Designing a nanobody against a nucleotidyltransferase substrate binding protein

The surface this nanobody covers consists of two helices and their connecting loop on a nucleotidyltransferase substrate binding protein from Gammaproteobacteria. The helices present tyrosines, leucines, alanines and glycines, while the loop carries acidic side chains. All structures and binding effects described here are inferred by computation, not observed in experiments.

Target sequence: MIDYSDFENSLKNLQRYHEAYKGGKHLADSNDLEELAQMGLIQSFEVCYETILKALRRHLTEDLGVTDPGNGAKLMFRTAGDNGLLSKNLDRWLNYVDARNTTSHDYSLEKLLYVLELIPKFIADAIELYQAVTGIEWES

Starting nanobody: EVQLVESGGGLVQAGESLRLSCAASGSIADANLVGWYRQPPGKQREGVAAILGPDLPMYAESVKGRFAISKANAKNTVYLQMNSLRPEDTAVYYCKVITKTASYWGQGTQVTVSS

This is the structural model for those sequences.
Amino acid sequence: MIDYSDFENSLKNLQRYHEAYKGGKHLADSNDLEELAQMGLIQSFEVCYETILKALRRHLTEDLGVTDPGNGAKLMFRTAGDNGLLSKNLDRWLNYVDARNTTSHDYSLEKLLYVLELIPKFIADAIELYQAVTGIEWES
Amino acid sequence: EVQLVESGGGLVQAGESLRLSCAASGSIADANLVGWYRQPPGKQREGVAAILGPDLPMYAESVKGRFAISKANAKNTVYLQMNSLRPEDTAVYYCKVITKTASYWGQGTQVTVSS
């Protein structure tokens, strides 16, 4: 049986940190703590993304019997889509792969803000994926 | 309304440690952000460390690896452990808490690091 606890816990964390970021953003009186919060939220997204990738690979191979889900993240998400795990959201998942790749390098404030804008959609799509791979309803 | 009182500042030599405390008069368990700012002599106030939501610590690059932020919700207290202190860490240190409804500042505590 696959242990989804890392996926579940990292997604809960990302969800909670995103809510705290939203709730605190308009009350901040300087950009420097906002920038730290943005970097922390990006890190939480990265952790959650990596736990998803690991859990999804195991689900495809161990539960669905896929013999070769692919070596790259995009190939794995295409395979997941072919197996009905992504609903109609494959294009968004491919965008999240690209977003994760941009967070691996130094990048401009514009790119960082773009990734931050994707996080609420990523959370919603990750919740749907969690339910698809586990059969467990998400407790929001 | 939440009142914040910092303590633990003082004069130390470079390389020594200090631990700052910030006692809040109300609950900080559900705070959106708790953190520490500092104002070096003749400079603008700058962010040092924060906790986003319940438990995500974040640090300015200049203090990573030397400072550690924590909070004790049962004591309504935020801490800043400052190790390997340098003269450039000399500043007034301020506690900040952003609740669900408002932002609060402490009065500050002086930290002076001599060479």

Numbering runs sequentially along each chain and follows no antibody scheme. At the start, the binder's CDR2 lies across the helices, its CDR1 sits by target Ala20 and Leu33, and its CDR3 and framework meet the loop. Each variant is made from, and compared with, the best design so far, called the incumbent.

With phenylalanine in place of Asn32 in CDR1, the design ranks far worse. The asparagine rests against target Ala20, Gly23 and Gly24 and hydrogen bonds to the Gly23 backbone. The ring keeps those neighbours and reaches target Leu27, but cannot form that bond. Framework hydrogen bonds to target Ser30 and Asp32 also disappear, which suggests that the bulkier residue shifts the whole binder.

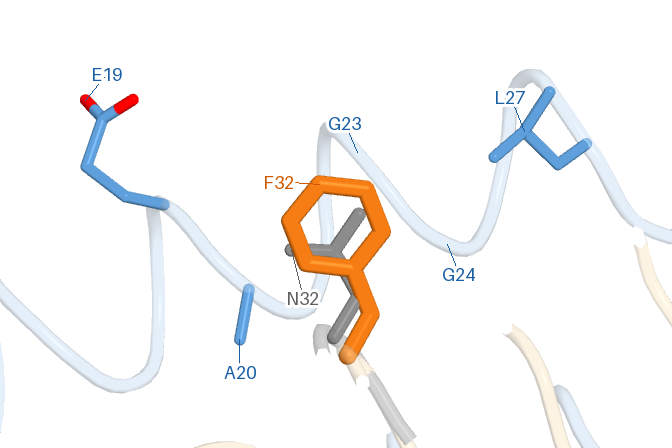
Phenylalanine (orange) in place of binder Asn32 (gray), with target Ala20, Gly23, Gly24 and Leu27 in blue. Dashes in these pictures mark polar contacts in a single prediction; some don't hold up in repeat predictions, and the text doesn't count them.

Valine in place of Asn32 gives a large predicted loss. No reliable bound arrangement emerges, so there are no new contacts to inspect. Since both a small and a large hydrophobic residue fare badly, the likely problem is losing an amide that can bond to exposed target backbone.

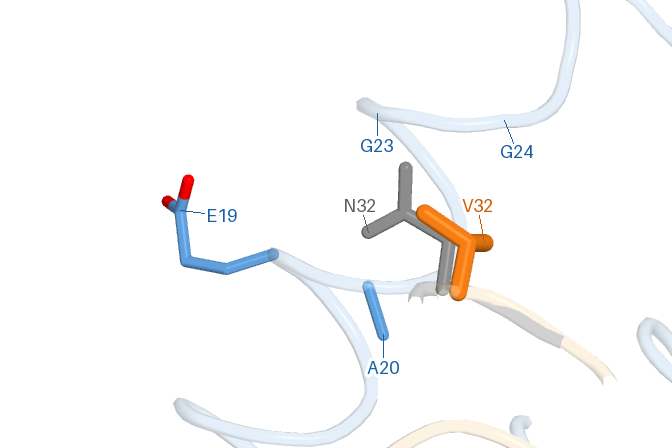
Valine in place of binder Asn32, beside target Glu19, Ala20, Gly23 and Gly24.

A variant with valine in place of Tyr59 in CDR2 outperforms the starting design in silico and becomes the incumbent. Both side chains only graze target Leu36, so the contacts do not explain the gain.

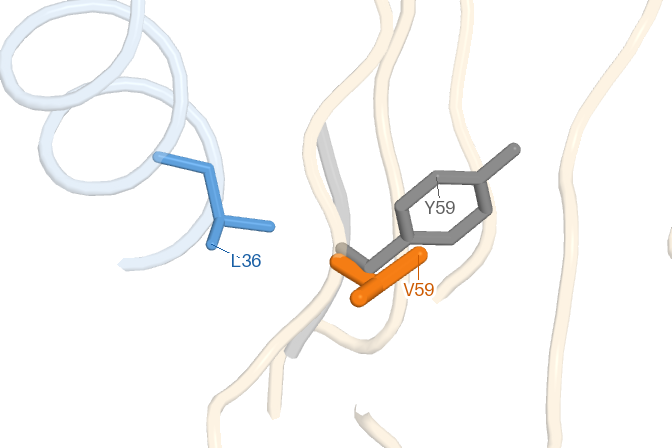
Valine in place of binder Tyr59, near target Leu36.

Methionine in place of Leu52, also in CDR2, ranks far worse. Leucine bridges the helices, touching target Tyr17, Ala20, Tyr21 and Ala37. Methionine keeps the last two and reaches target Leu41, but gives up Tyr17 and Ala20, while binder Asn32 loses touch with target Gly24. Leucine's branched shape probably fills this site better than a flexible, unbranched chain.

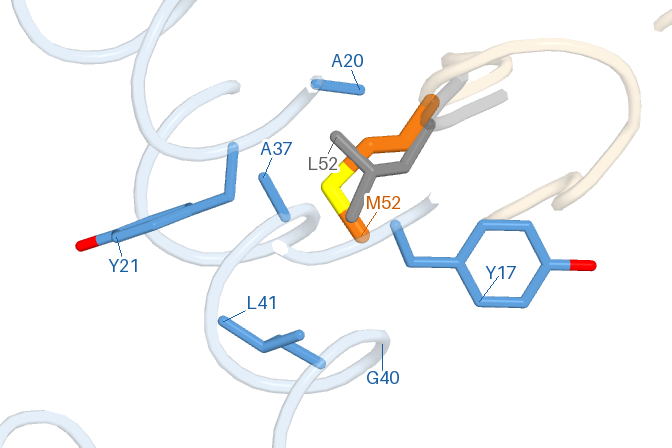
Methionine in place of binder Leu52, among target Tyr17, Ala20, Tyr21, Ala37 and Leu41.

Combining phenylalanine in place of Leu52 with alanine in place of Gly53 brings a large predicted loss. Before the change, the leucine sits between the helices and the glycine just brushes target Ala20. Afterwards the binder cannot be placed with confidence. Crowding is plausible, although neither replacement can be blamed alone.

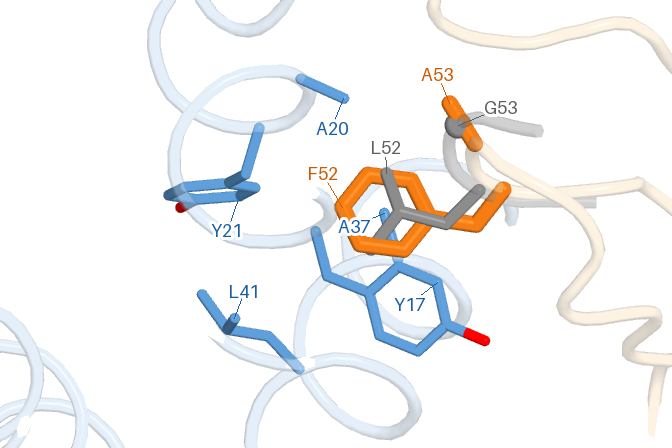
Phenylalanine and alanine in place of binder Leu52 and Gly53, with target Tyr17, Ala20, Tyr21 and Ala37.

Serine in place of Lys100 in CDR3 ranks better and is carried forward. The lysine makes only glancing contact with target Leu27, and the serine does little more with target Gly23 and Lys25. Elsewhere, binder Asn32 gains a hydrogen bond to the target Ala20 backbone while losing its packing against Gly23. Binder Gly47 bonds backbone to backbone with target Asp32, and binder Ile98 meets target Gly24. The shorter, neutral side chain may let its neighbours settle more closely.

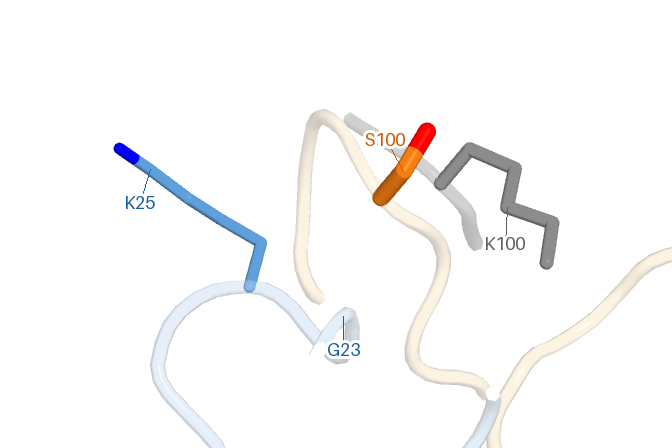
Serine in place of binder Lys100, near target Gly23 and Lys25.

Isoleucine in place of Leu33 in CDR1, together with serine in place of Met58 in CDR2, yields a predicted gain, and both join the incumbent. Isoleucine keeps contact with the target's own Leu33 and trades target Leu27 for Ala37. Where methionine lies over target Leu36, Met39 and Gly40, serine touches Leu36 and hydrogen bonds to the backbone of Leu36 and Gly40.

The loop contacts rearrange too. Binder Arg45 gains a salt bridge to target Asp29, and binder Glu46 and Lys96 bond to the backbone of target Asn31 and Leu27, respectively. Some contacts go, including the backbone bond from binder Gly47 and the packing of binder Leu52 against target Ala37. Because the replacements arrive together, the credit cannot be divided.

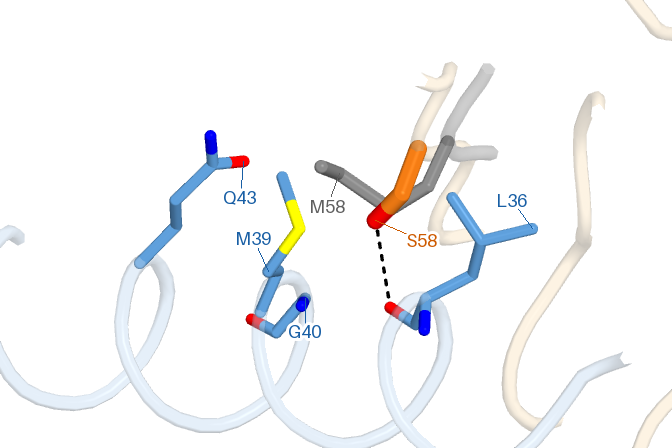
Serine in place of binder Met58, with target Leu36, Met39, Gly40 and Gln43.

With phenylalanine in place of Gly53 and asparagine in place of Pro57, both in CDR2, the variant underperforms in silico. The ring makes fuller contact with target Ala20, while asparagine loses proline's faint touch on target Gln43. Binder Arg45 and Glu46 lose their links to the loop, and binder Leu52 leaves target Leu41. The added local packing seems not to cover these costs, whichever replacement causes them.

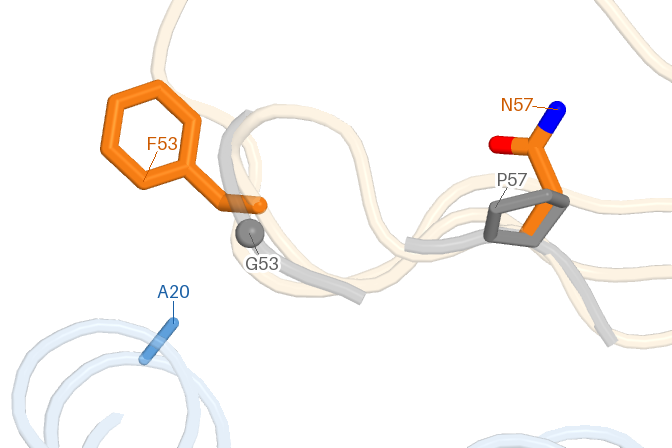
Phenylalanine and asparagine in place of binder Gly53 and Pro57, with target Ala20.

Lysine in place of Leu56 plus tyrosine in place of Ser58 ranks far worse. In the incumbent, this CDR2 leucine covers target Tyr17 and Gly40, and the serine sits tight against the helix backbone. The variant yields no dependable complex. Burying a charge, inserting a large ring, or both could be responsible.

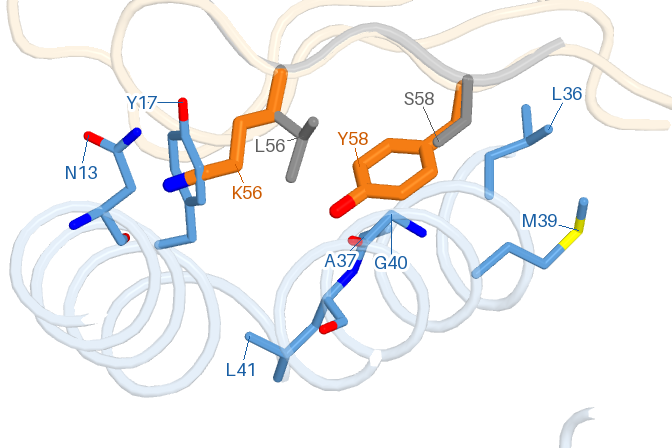
Lysine and tyrosine in place of binder Leu56 and Ser58, overlaid on the incumbent's pose with target Tyr17, Leu36, Met39 and Gly40.

Glycine in place of Leu56 produces a large predicted loss, again without a convincing bound position. It removes the side chain that covers target Tyr17 and Gly40 and may also loosen CDR2. This single replacement indicates that the leucine matters in its own right.

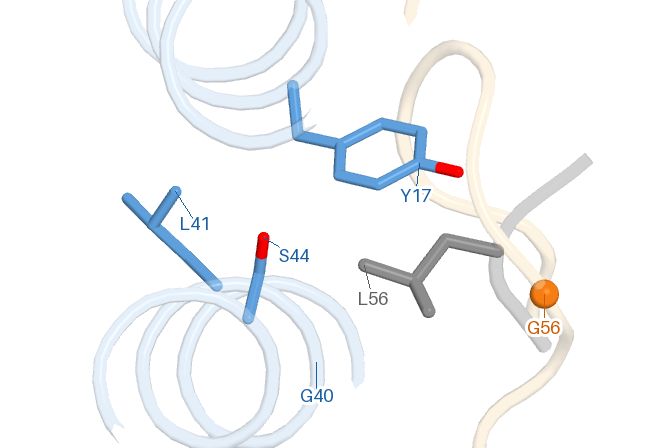
Glycine in place of binder Leu56, overlaid on the incumbent's pose with target Tyr17, Gly40, Leu41 and Ser44.

Alanine in place of Ser58 ranks about level, so the incumbent keeps serine. Alanine still touches target Leu36 but has no hydroxyl to bond to the helix backbone. Those hydrogen bonds apparently add little net benefit, perhaps because a hydroxyl must give up water to form them.

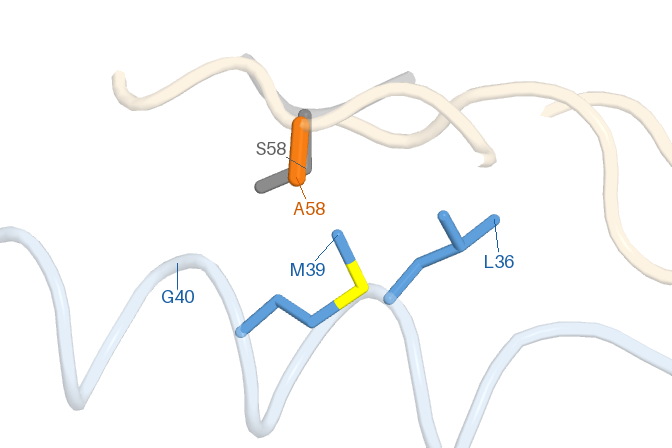
Alanine in place of binder Ser58, beside target Leu36, Met39 and Gly40.

The variant with aspartate in place of Ala50 in CDR2 underperforms by a wide margin in silico. Alanine's methyl group rests against target Leu36, whereas aspartate leaves no trustworthy model of the complex. A carboxylate is probably too costly to bury against this hydrophobic patch.

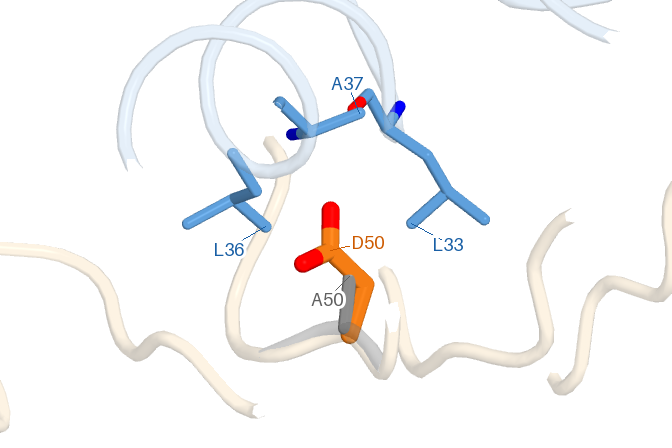
Aspartate in place of binder Ala50, overlaid on the incumbent's pose with target Leu33, Leu36 and Ala37.

Arginine in place of Pro57 ranks worse. Either residue merely skims target Gln43. Binder Leu52 regains target Ala37, but binder Arg45, Glu46 and Lys96 lose their respective links to target Asp29, Asn31 and Leu27. Since both variants lacking this proline fall behind, its rigidity may help orient the binder.

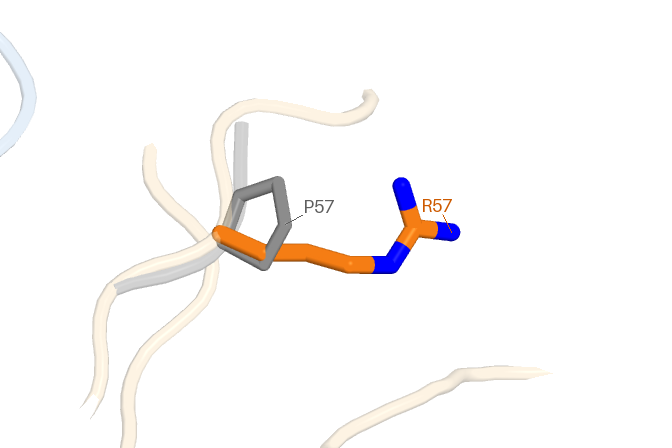
Arginine in place of binder Pro57, with no target residue close enough to be drawn.

Asparagine in place of Ser58 results in a predicted loss. It keeps a hydrogen bond to the target Leu36 backbone but loses the packing there and the bond to target Gly40. The backbone of binder Ser100 also releases target His26. As alanine manages without either helix bond, extra size is the likelier cause.

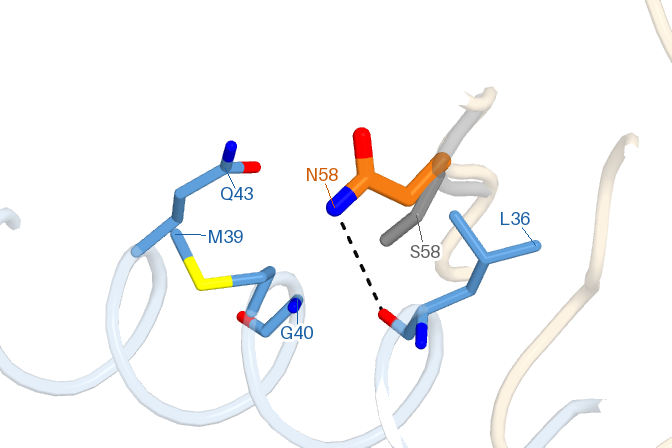
Asparagine in place of binder Ser58, with target Leu36, Met39, Gly40 and Gln43.

Lysine in place of Ser100, restoring the starting residue, underperforms in silico. The backbone hydrogen bond to target His26 gives way to marginal contact with target Gly23 and Leu27. Binder Leu52 recovers target Ala37, but the same loop links from binder Arg45, Glu46 and Lys96 disappear. Serine is thus preferred over lysine in two different backgrounds.

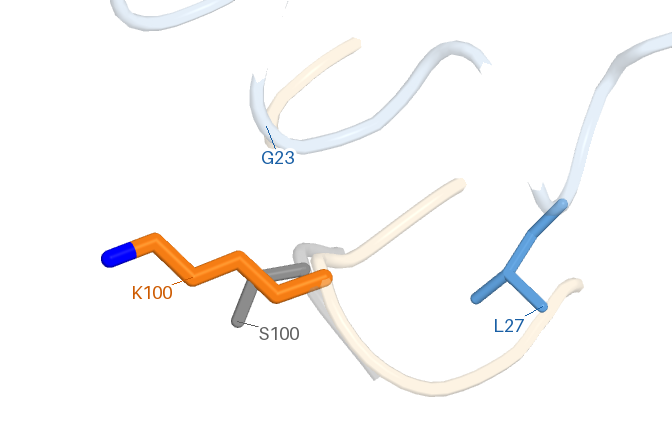
Lysine in place of binder Ser100, near target Gly23 and Leu27.

The best design overall has isoleucine in place of Leu33, serine in place of Met58, valine in place of Tyr59 and serine in place of Lys100. It ranks far better than the start, and its interface is predicted with confidence.

Its sequence: EVQLVESGGGLVQAGESLRLSCAASGSIADANIVGWYRQPPGKQREGVAAILGPDLPSVAESVKGRFAISKANAKNTVYLQMNSLRPEDTAVYYCKVITSTASYWGQGTQVTVSS

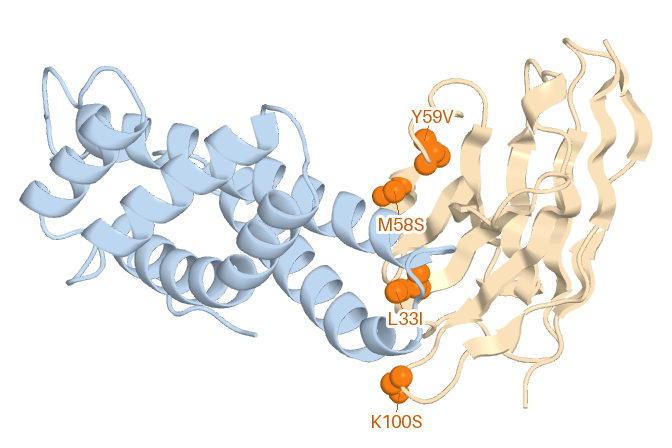
The whole final complex, with the target pale blue, the binder pale orange and the side chains that differ from the start as orange spheres.

Against this target, the predictions favor a closely fitted hydrophobic surface over the helices. Binder Leu52 and Leu56 cover the area around target Tyr17, while binder Ile33 and Ala50 meet the second helix. Binder position 58 suits a small residue, serine or alanine, and position 32 suits asparagine, which can bond to target backbone. Proline is preferred at binder position 57, and valine over tyrosine at 59, though neither makes much contact.

Along the target's loop, the predictions favor polar partners: binder Arg45 and Lys96 for the aspartates, and backbone hydrogen bonds from binder Glu46 and Ser100, with Ile98 packing alongside. Of these, only position 100 is tested directly. The binder changes to avoid are hydrophobic residues at 32, an acidic residue at 50, reshaping or removing the leucines at 52 and 56, added bulk at 58, and lysine at 100.